# Designing a minibinder for a colicin D domain-containing protein

The target is a colicin D domain-containing protein from Enterobacterales.

Target sequence: MTTTKKNGDTIIEYQTAIQSHLNNKTTYEHGTYLLVPESKVFFNPHTNNVVVVDKTGNFVNGWKLDPQTKQYENFINNGTLR

Starting binder sequence: NEEIRLYLEFFKDQVENGFIPENVKEQYREKVRDVEKAIEEGKSEEVIYKKIDEYISFTMETNKKLGLGKILQ

Backbone model:
Amino acid sequence: MTTTKKNGDTIIEYQTAIQSHLNNKTTYEHGTYLLVPESKVFFNPHTNNVVVVDKTGNFVNGWKLDPQTKQYENFINNGTLR
Amino acid sequence: NEEIRLYLEFFKDQVENGFIPENVKEQYREKVRDVEKAIEEGKSEEVIYKKIDEYISFTMETNKKLGLGKILQ
Repeated sequence: MTTTKKNGDTIIEYQTAIQSHLNNKTTYEHGTYLLVPESKVFFNPHTNNVVVVDKTGNFVNGWKLDPQTKQYENFINNGTLR
Repeated sequence: NEEIRLYLEFFKDQVENGFIPENVKEQYREKVRDVEKAIEEGKSEEVIYKKIDEYISFTMETNKKLGLGKILQ
């Protein structure tokens, strides 16, 4: 048997990652993802990850922002993720 | 339009480096490709934003199917 587990692709691991981001003490609410009306963005300045939640509290998406982009600067300065 | 191209880059990052289980990534890639193709073919902004809306709707439907839905009260 040579198979080893290489990553954590289970749905439970993704649920855990989302909750860990939201519960991290350095994560704070900042801005809106303009493609999703009235959404909230939860940004962690340590990891540069965002988690986006719609107005009813449902998960939309999460990903890592690139701090060397205009989108990042606009997000930080103006609270608009576009 | 530059804003539309920048949204496409967000979508690529969401699919490849986001909180998406591997078993659904190809379906996400197909939706992102629909947006990319509309841009490359020079479709109107209305058509491109319709494809963007389809990507957003797909993500929300998929989140619900995967149990990733409600995360705030």

Every structure and binding outcome here is a computed prediction, not a measurement.

## 1. I56T

Q: What does I56T do in the binder's third helix?

A: Predicted affinity decreases. Isoleucine rests against target L35, whereas threonine only grazes L35 and V36. A smaller, more polar side chain probably covers this hydrophobic patch less well. The starting design remains the baseline.

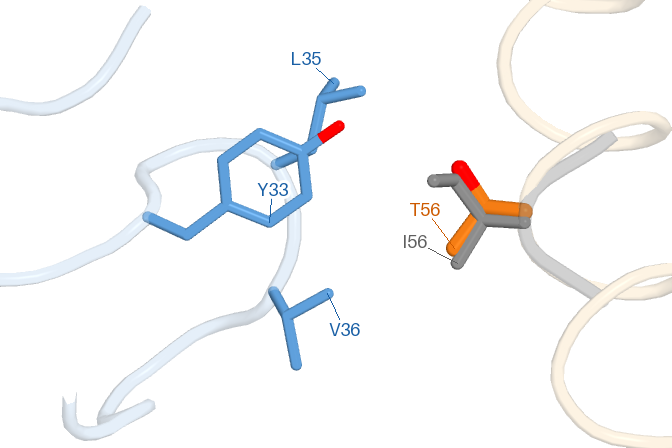
I56T beside target Y33, L35 and V36, with the old side chain gray, the new one orange and target residues blue. Each close-up shows one of several predicted models, with close polar atoms joined by dashes; the text goes by what most predictions agree on, which may be fewer bonds.

## 2. K70F

Q: How does K70F fare in the binder's tail loop?

A: It lowers predicted affinity. Lysine hydrogen-bonds to the backbone of target T56, and its own backbone bonds to N58. Phenylalanine keeps neither bond, and binder I71 and L72 lose their backbone bonds to target G57. The ring seems to unsettle the tail's alignment.

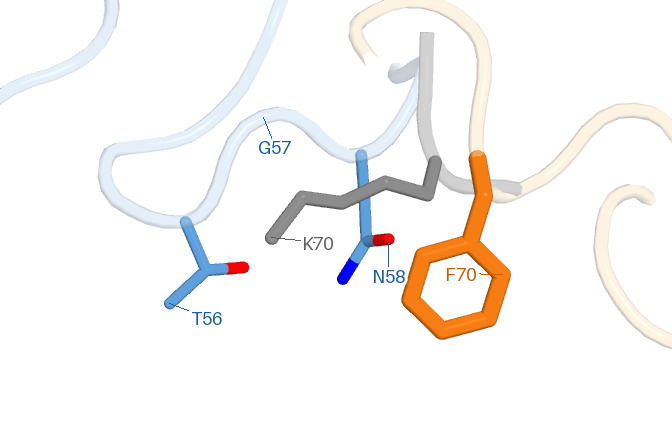
K70F with target T56, G57 and N58.

## 3. P21A and K70Q

Q: What happens with P21A in the binder's first loop and K70Q in its tail?

A: Predicted affinity decreases. Alanine still meets target Y14, as proline does. Glutamine keeps the backbone bond to target N58 but loses lysine's bond to T56. That loss or a more flexible first loop could be responsible, but the pair cannot separate them.

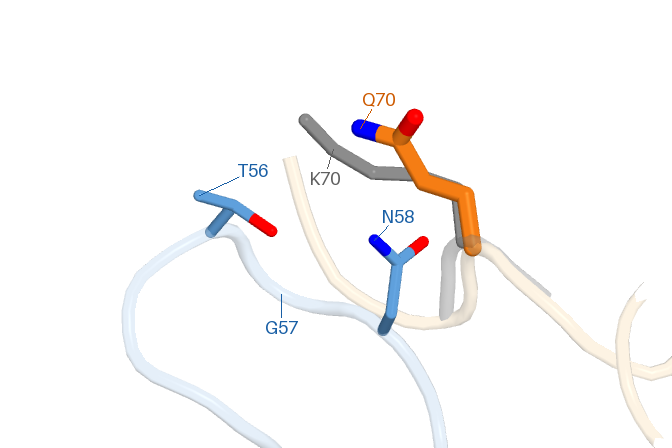
K70Q with target T56, G57 and N58.

## 4. M60A

Q: What is the effect of M60A in the binder's third helix?

A: Predicted affinity decreases sharply. Methionine lies against target V60, and with alanine the complex cannot be modelled reliably. The long, nonpolar side chain may be an anchor, though there are no trustworthy new contacts to confirm this.

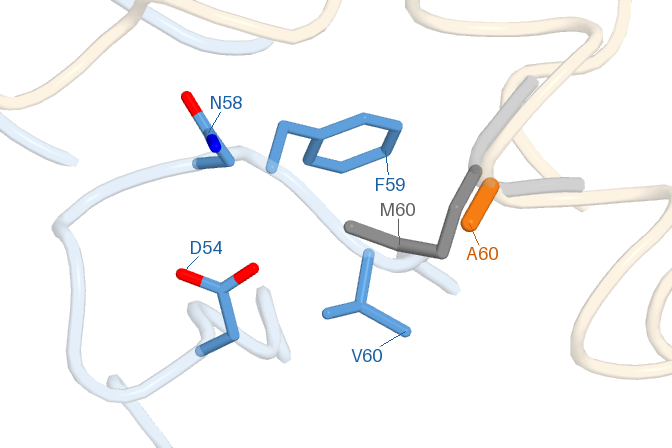
M60A with target D54, N58, F59 and V60.

## 5. F10Y

Q: How does the binder's first helix respond to F10Y?

A: The candidate's predicted affinity decreases. Phenylalanine touches target Y33, W63, Q71, L81 and R82. Tyrosine adds a hydrogen bond to the R82 backbone but loses Y33. The enlarged ring may fit awkwardly here, and the baseline stands.

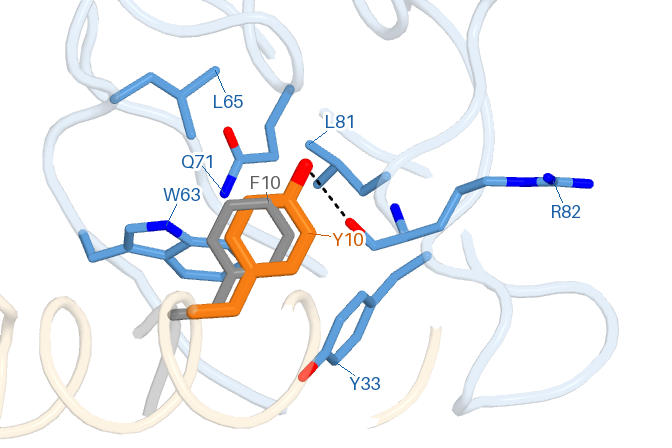
F10Y among target Y33, W63, Q71, L81 and R82.

## 6. F11V and I52M

Q: What comes of F11V in the binder's first helix with I52M in its third?

A: There is a large decrease in predicted affinity. Both original residues press against target L35. Valine makes no lasting contact, and methionine only brushes it. Loss of hydrophobic cover around L35 is a likely cause, although neither substitution is tested alone.

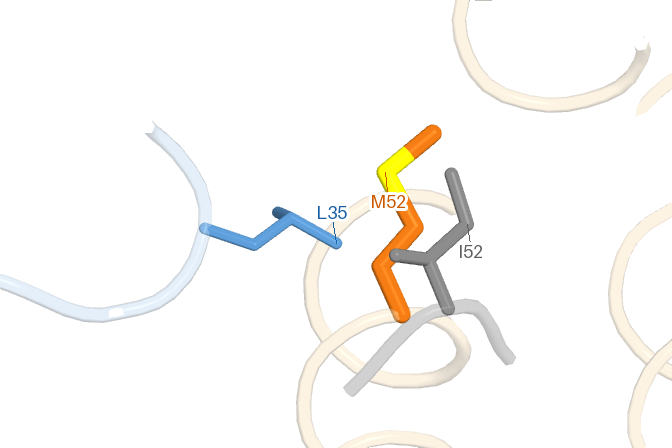
I52M beside target L35.

## 7. Q14S and G69D

Q: How does the binder handle Q14S in its first helix and G69D in its tail?

A: Predicted affinity decreases steeply. Glutamine hydrogen-bonds to target Y33 and N61 and leans on W63, while the shorter serine keeps only the N61 bond. Aspartate touches target N58 but loses glycine's backbone bond to F59, perhaps because it allows fewer backbone shapes. Either change could account for the drop.

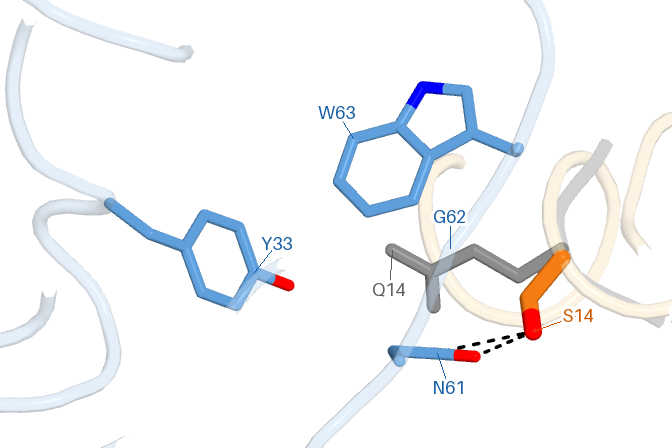
Q14S with target Y33, N61, G62 and W63.

## 8. I20V

Q: What does I20V do in the binder's first loop?

A: Predicted affinity increases, and this candidate becomes the baseline. Both residues make the same backbone hydrogen bond to target Y14. Binder P21 gains contact with target I11, and binder L68 trades target F59 for Y14, while binder E3 loses its salt bridge to target R82. The smaller valine may let the loop settle differently.

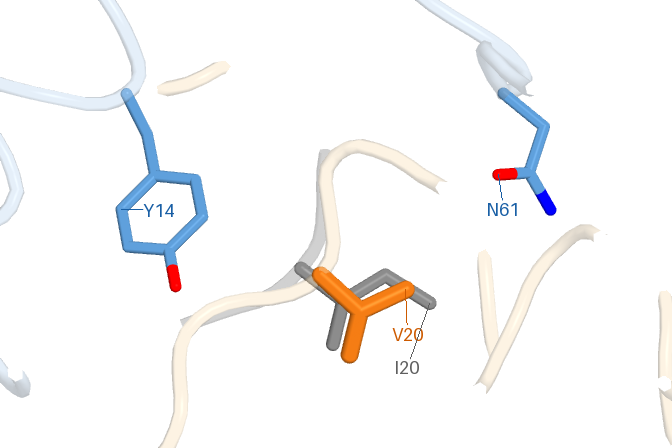
I20V near target Y14 and N61.

## 9. I71E

Q: How does I71E fare in the binder's tail?

A: It decreases predicted affinity. Isoleucine nestles against target L22, V53 and F59 and shares a backbone bond with G57. Glutamate gives these up and merely skims Q19. A charged group is probably a poor match for this greasy pocket.

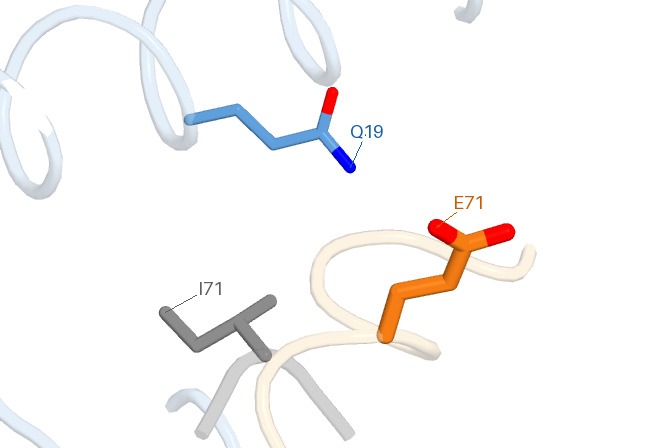
I71E near target Q19, with the old binder superimposed on the new pose.

## 10. L6F and K25R

Q: What follows from L6F in the binder's first helix and K25R in its second?

A: Predicted affinity decreases. Phenylalanine keeps leucine's contact with target Q71 and adds R82, but binder F10 loses target Y33, Q71 and L81. Position 25 stays clear of the target either way. Crowding between the binder's rings is plausible, though K25R cannot be ruled out.

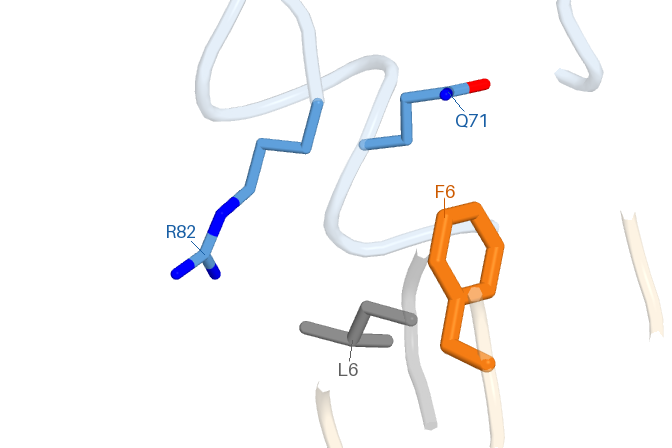
L6F with target Q71 and R82.

## 11. F19Y and L68I

Q: What about F19Y in the binder's first loop with L68I in its tail?

A: Predicted affinity is essentially unchanged, so the baseline stays. Tyrosine keeps phenylalanine's contacts with target I18, V51, F59 and G62 and adds Y14 and A17. Isoleucine exchanges leucine's contacts with target I11, Y14 and Q15 for F59. Both substitutions may be neutral, or they may cancel.

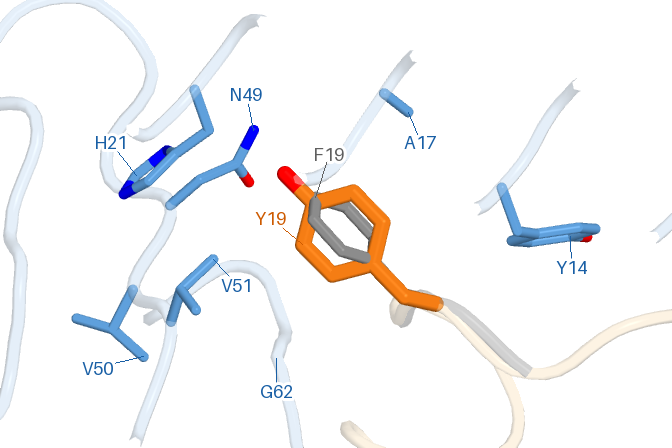
F19Y with target Y14, A17, H21, N49, V51 and G62.

## 12. Q14E

Q: What is the effect of Q14E in the binder's first helix?

A: Predicted affinity decreases by a wide margin. Glutamate still bonds to target Y33 and touches W63, but loses N61. Glutamine's amide can both donate and accept hydrogen bonds, whereas the similarly sized carboxylate only accepts them. This site appears to need both glutamine's reach and its neutral amide.

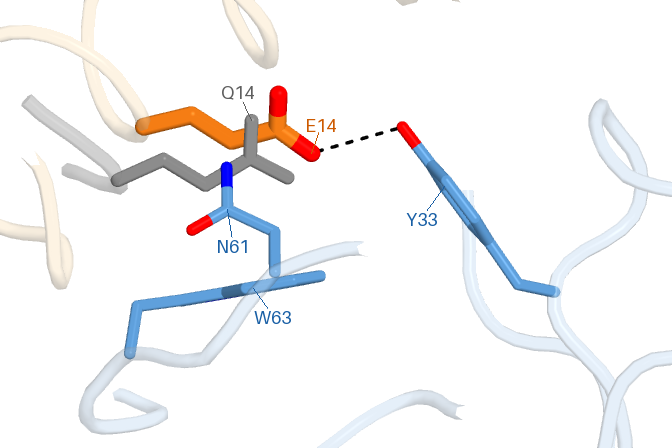
Q14E with target Y33, N61 and W63.

## 13. E16H

Q: How does E16H fare in the same helix?

A: Predicted affinity holds about level. Glutamate has only a glancing contact with target T2, and histidine has no persistent partner. The position seems peripheral, and the substitution is not kept.

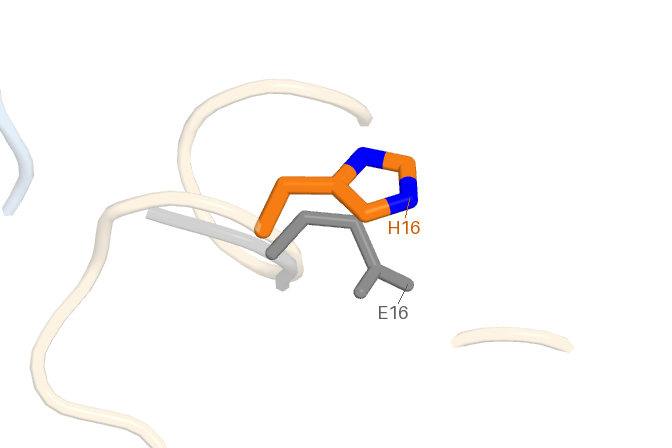
E16H, with no target residue close enough to draw.

## 14. F10L

Q: What does F10L do in the binder's first helix?

A: It leaves predicted affinity about the same. Leucine keeps the contacts with target Y33, W63, Q71 and R82, dropping L81, and binder E3 regains its salt bridge to R82. An aromatic ring appears unnecessary here. The baseline does not change.

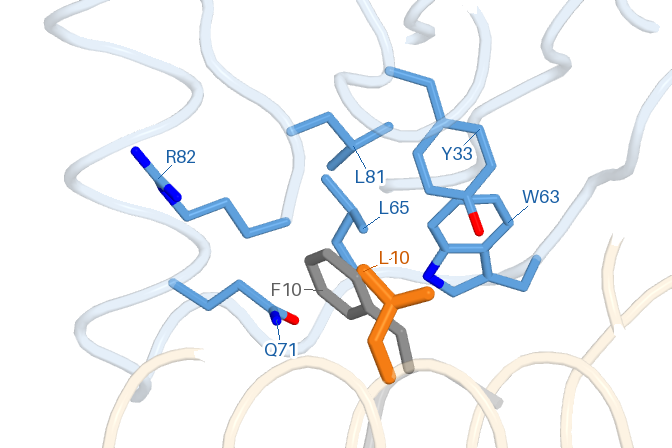
F10L among target Y33, W63, Q71, L81 and R82.

## 15. I71W

Q: How does the binder's tail respond to I71W?

A: Predicted affinity decreases. Tryptophan keeps target L22, F59 and the G57 bond and reaches Q15, I18 and Q19, but loses V53. Binder K70 also loses its backbone bond to target N58. Together with I71E, this suggests the pocket prefers a compact hydrophobic side chain.

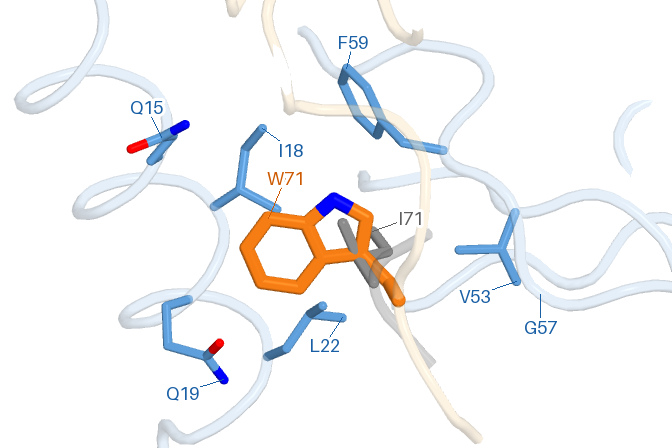
I71W with target Q15, I18, Q19, L22, V53, G57 and F59.

## 16. D13S and N23F

Q: What happens with D13S in the binder's first helix and N23F in its second?

A: Predicted affinity increases, and both substitutions join the baseline. Serine, like aspartate, only brushes target W63 and K64. Phenylalanine settles against target T10 and I11, where asparagine has no stable contact, and binder E3 recovers its salt bridge to target R82. The new nonpolar contact is a plausible contributor, but neither substitution is isolated.

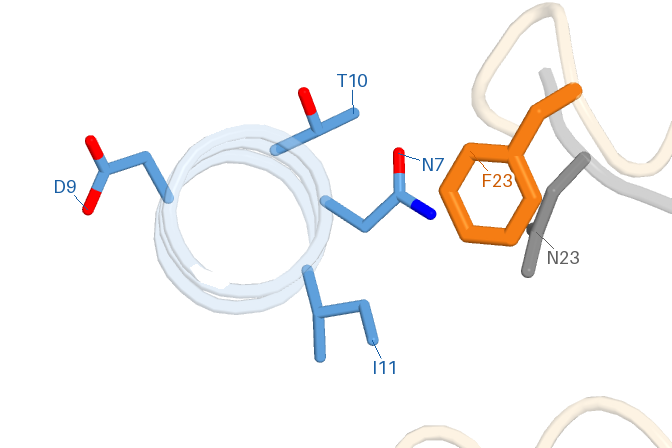
N23F with target N7, D9, T10 and I11.

## 17. I4A

Q: What comes of I4A near the start of the binder's first helix?

A: Predicted affinity shows no clear change. Neither isoleucine nor alanine engages the target consistently, and the contacts that shift elsewhere seem to balance out. The baseline keeps I4.

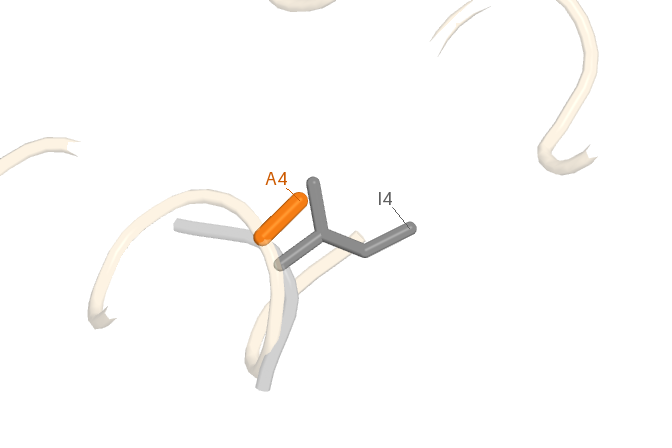
I4A, with no target residue near enough to show.

## 18. N63A

Q: How does N63A fare in the binder's third helix?

A: Predicted affinity stays roughly where it is. In this baseline, asparagine hydrogen-bonds to target Y14 and touches F59, and alanine keeps only F59. Binder T59 gains a bond to the backbone of target V60, which may compensate. The substitution is not carried forward.

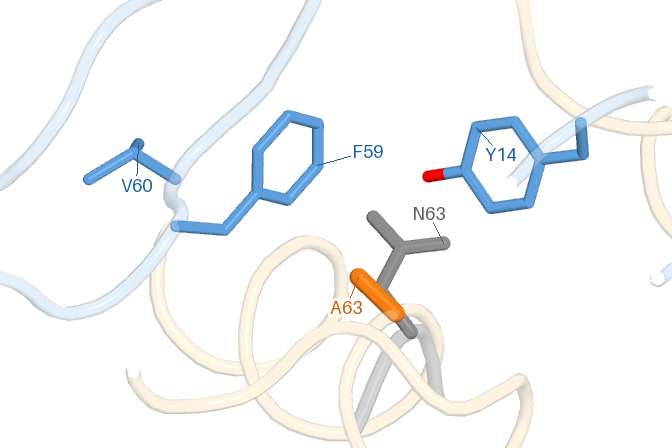
N63A with target Y14, F59 and V60.

## 19. F10S

Q: What does F10S do in the binder's first helix?

A: Predicted affinity increases, making this the new baseline. Serine gives up the ring's contacts with target Y33, W63, Q71, L81 and R82, and hydrogen-bonds to the R82 backbone. Binder E3 and L6 now lie against R82, and binder I56 reaches Y33. F10Y also bonds to that backbone yet fares worse, so reduced bulk may be what helps, although the baselines differ.

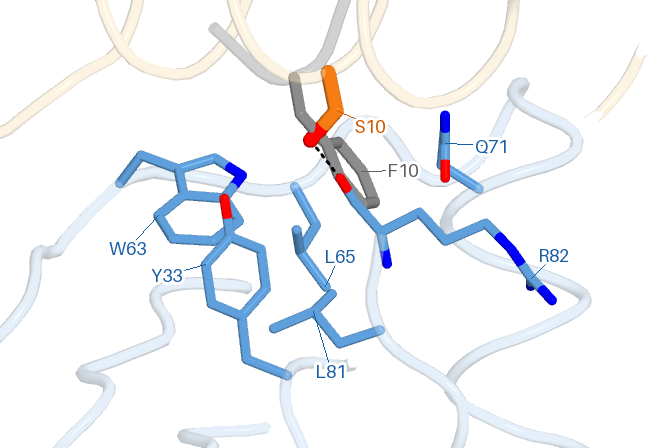
F10S among target Y33, W63, Q71, L81 and R82.

## The resulting design

The best design carries F10S, D13S, I20V and N23F. Its predicted affinity is far higher than the starting design's, and its interface is modelled with confidence.

Final binder sequence: NEEIRLYLESFKSQVENGFVPEFVKEQYREKVRDVEKAIEEGKSEEVIYKKIDEYISFTMETNKKLGLGKILQ

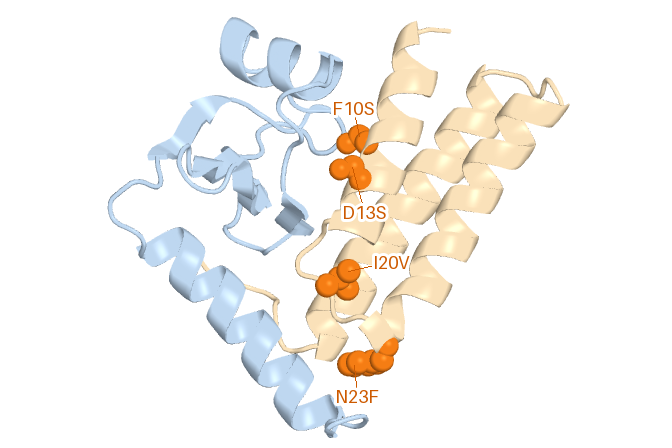
The final complex, with the target pale blue, the binder pale orange and the side chains that differ from the start as orange spheres.

## What this target wants

The predictions favor hydrophobic cover at several sites. Binder Y7, F11, I52 and I56 surround target L35, binder M60 offers a long side chain to target V60, and the compact binder I71 fits against target L22, V53 and F59. Binder F19 sets an aromatic ring against target I18 and G62. Binder F23 covers target T10 and I11, though its benefit is seen only alongside D13S.

The favored polar contacts are specific. Binder Q14 bridges target Y33 and N61 with a neutral amide. Binder G69 through L72 hydrogen-bond along target T56 through F59, largely through the backbone, and fare best with glycine at 69 and lysine at 70. Small residues also have a place, with serine favored at binder position 10 and valine at 20.

The predictions argue against trimming the binder's hydrophobic side chains at target L35 or V60, putting a charge at binder position 14 or 71, enlarging the side chain at 10 or 71, and disturbing the tail's backbone bonds. Extra contacts alone do not ensure higher predicted affinity, and the fit of neighboring residues appears to matter too.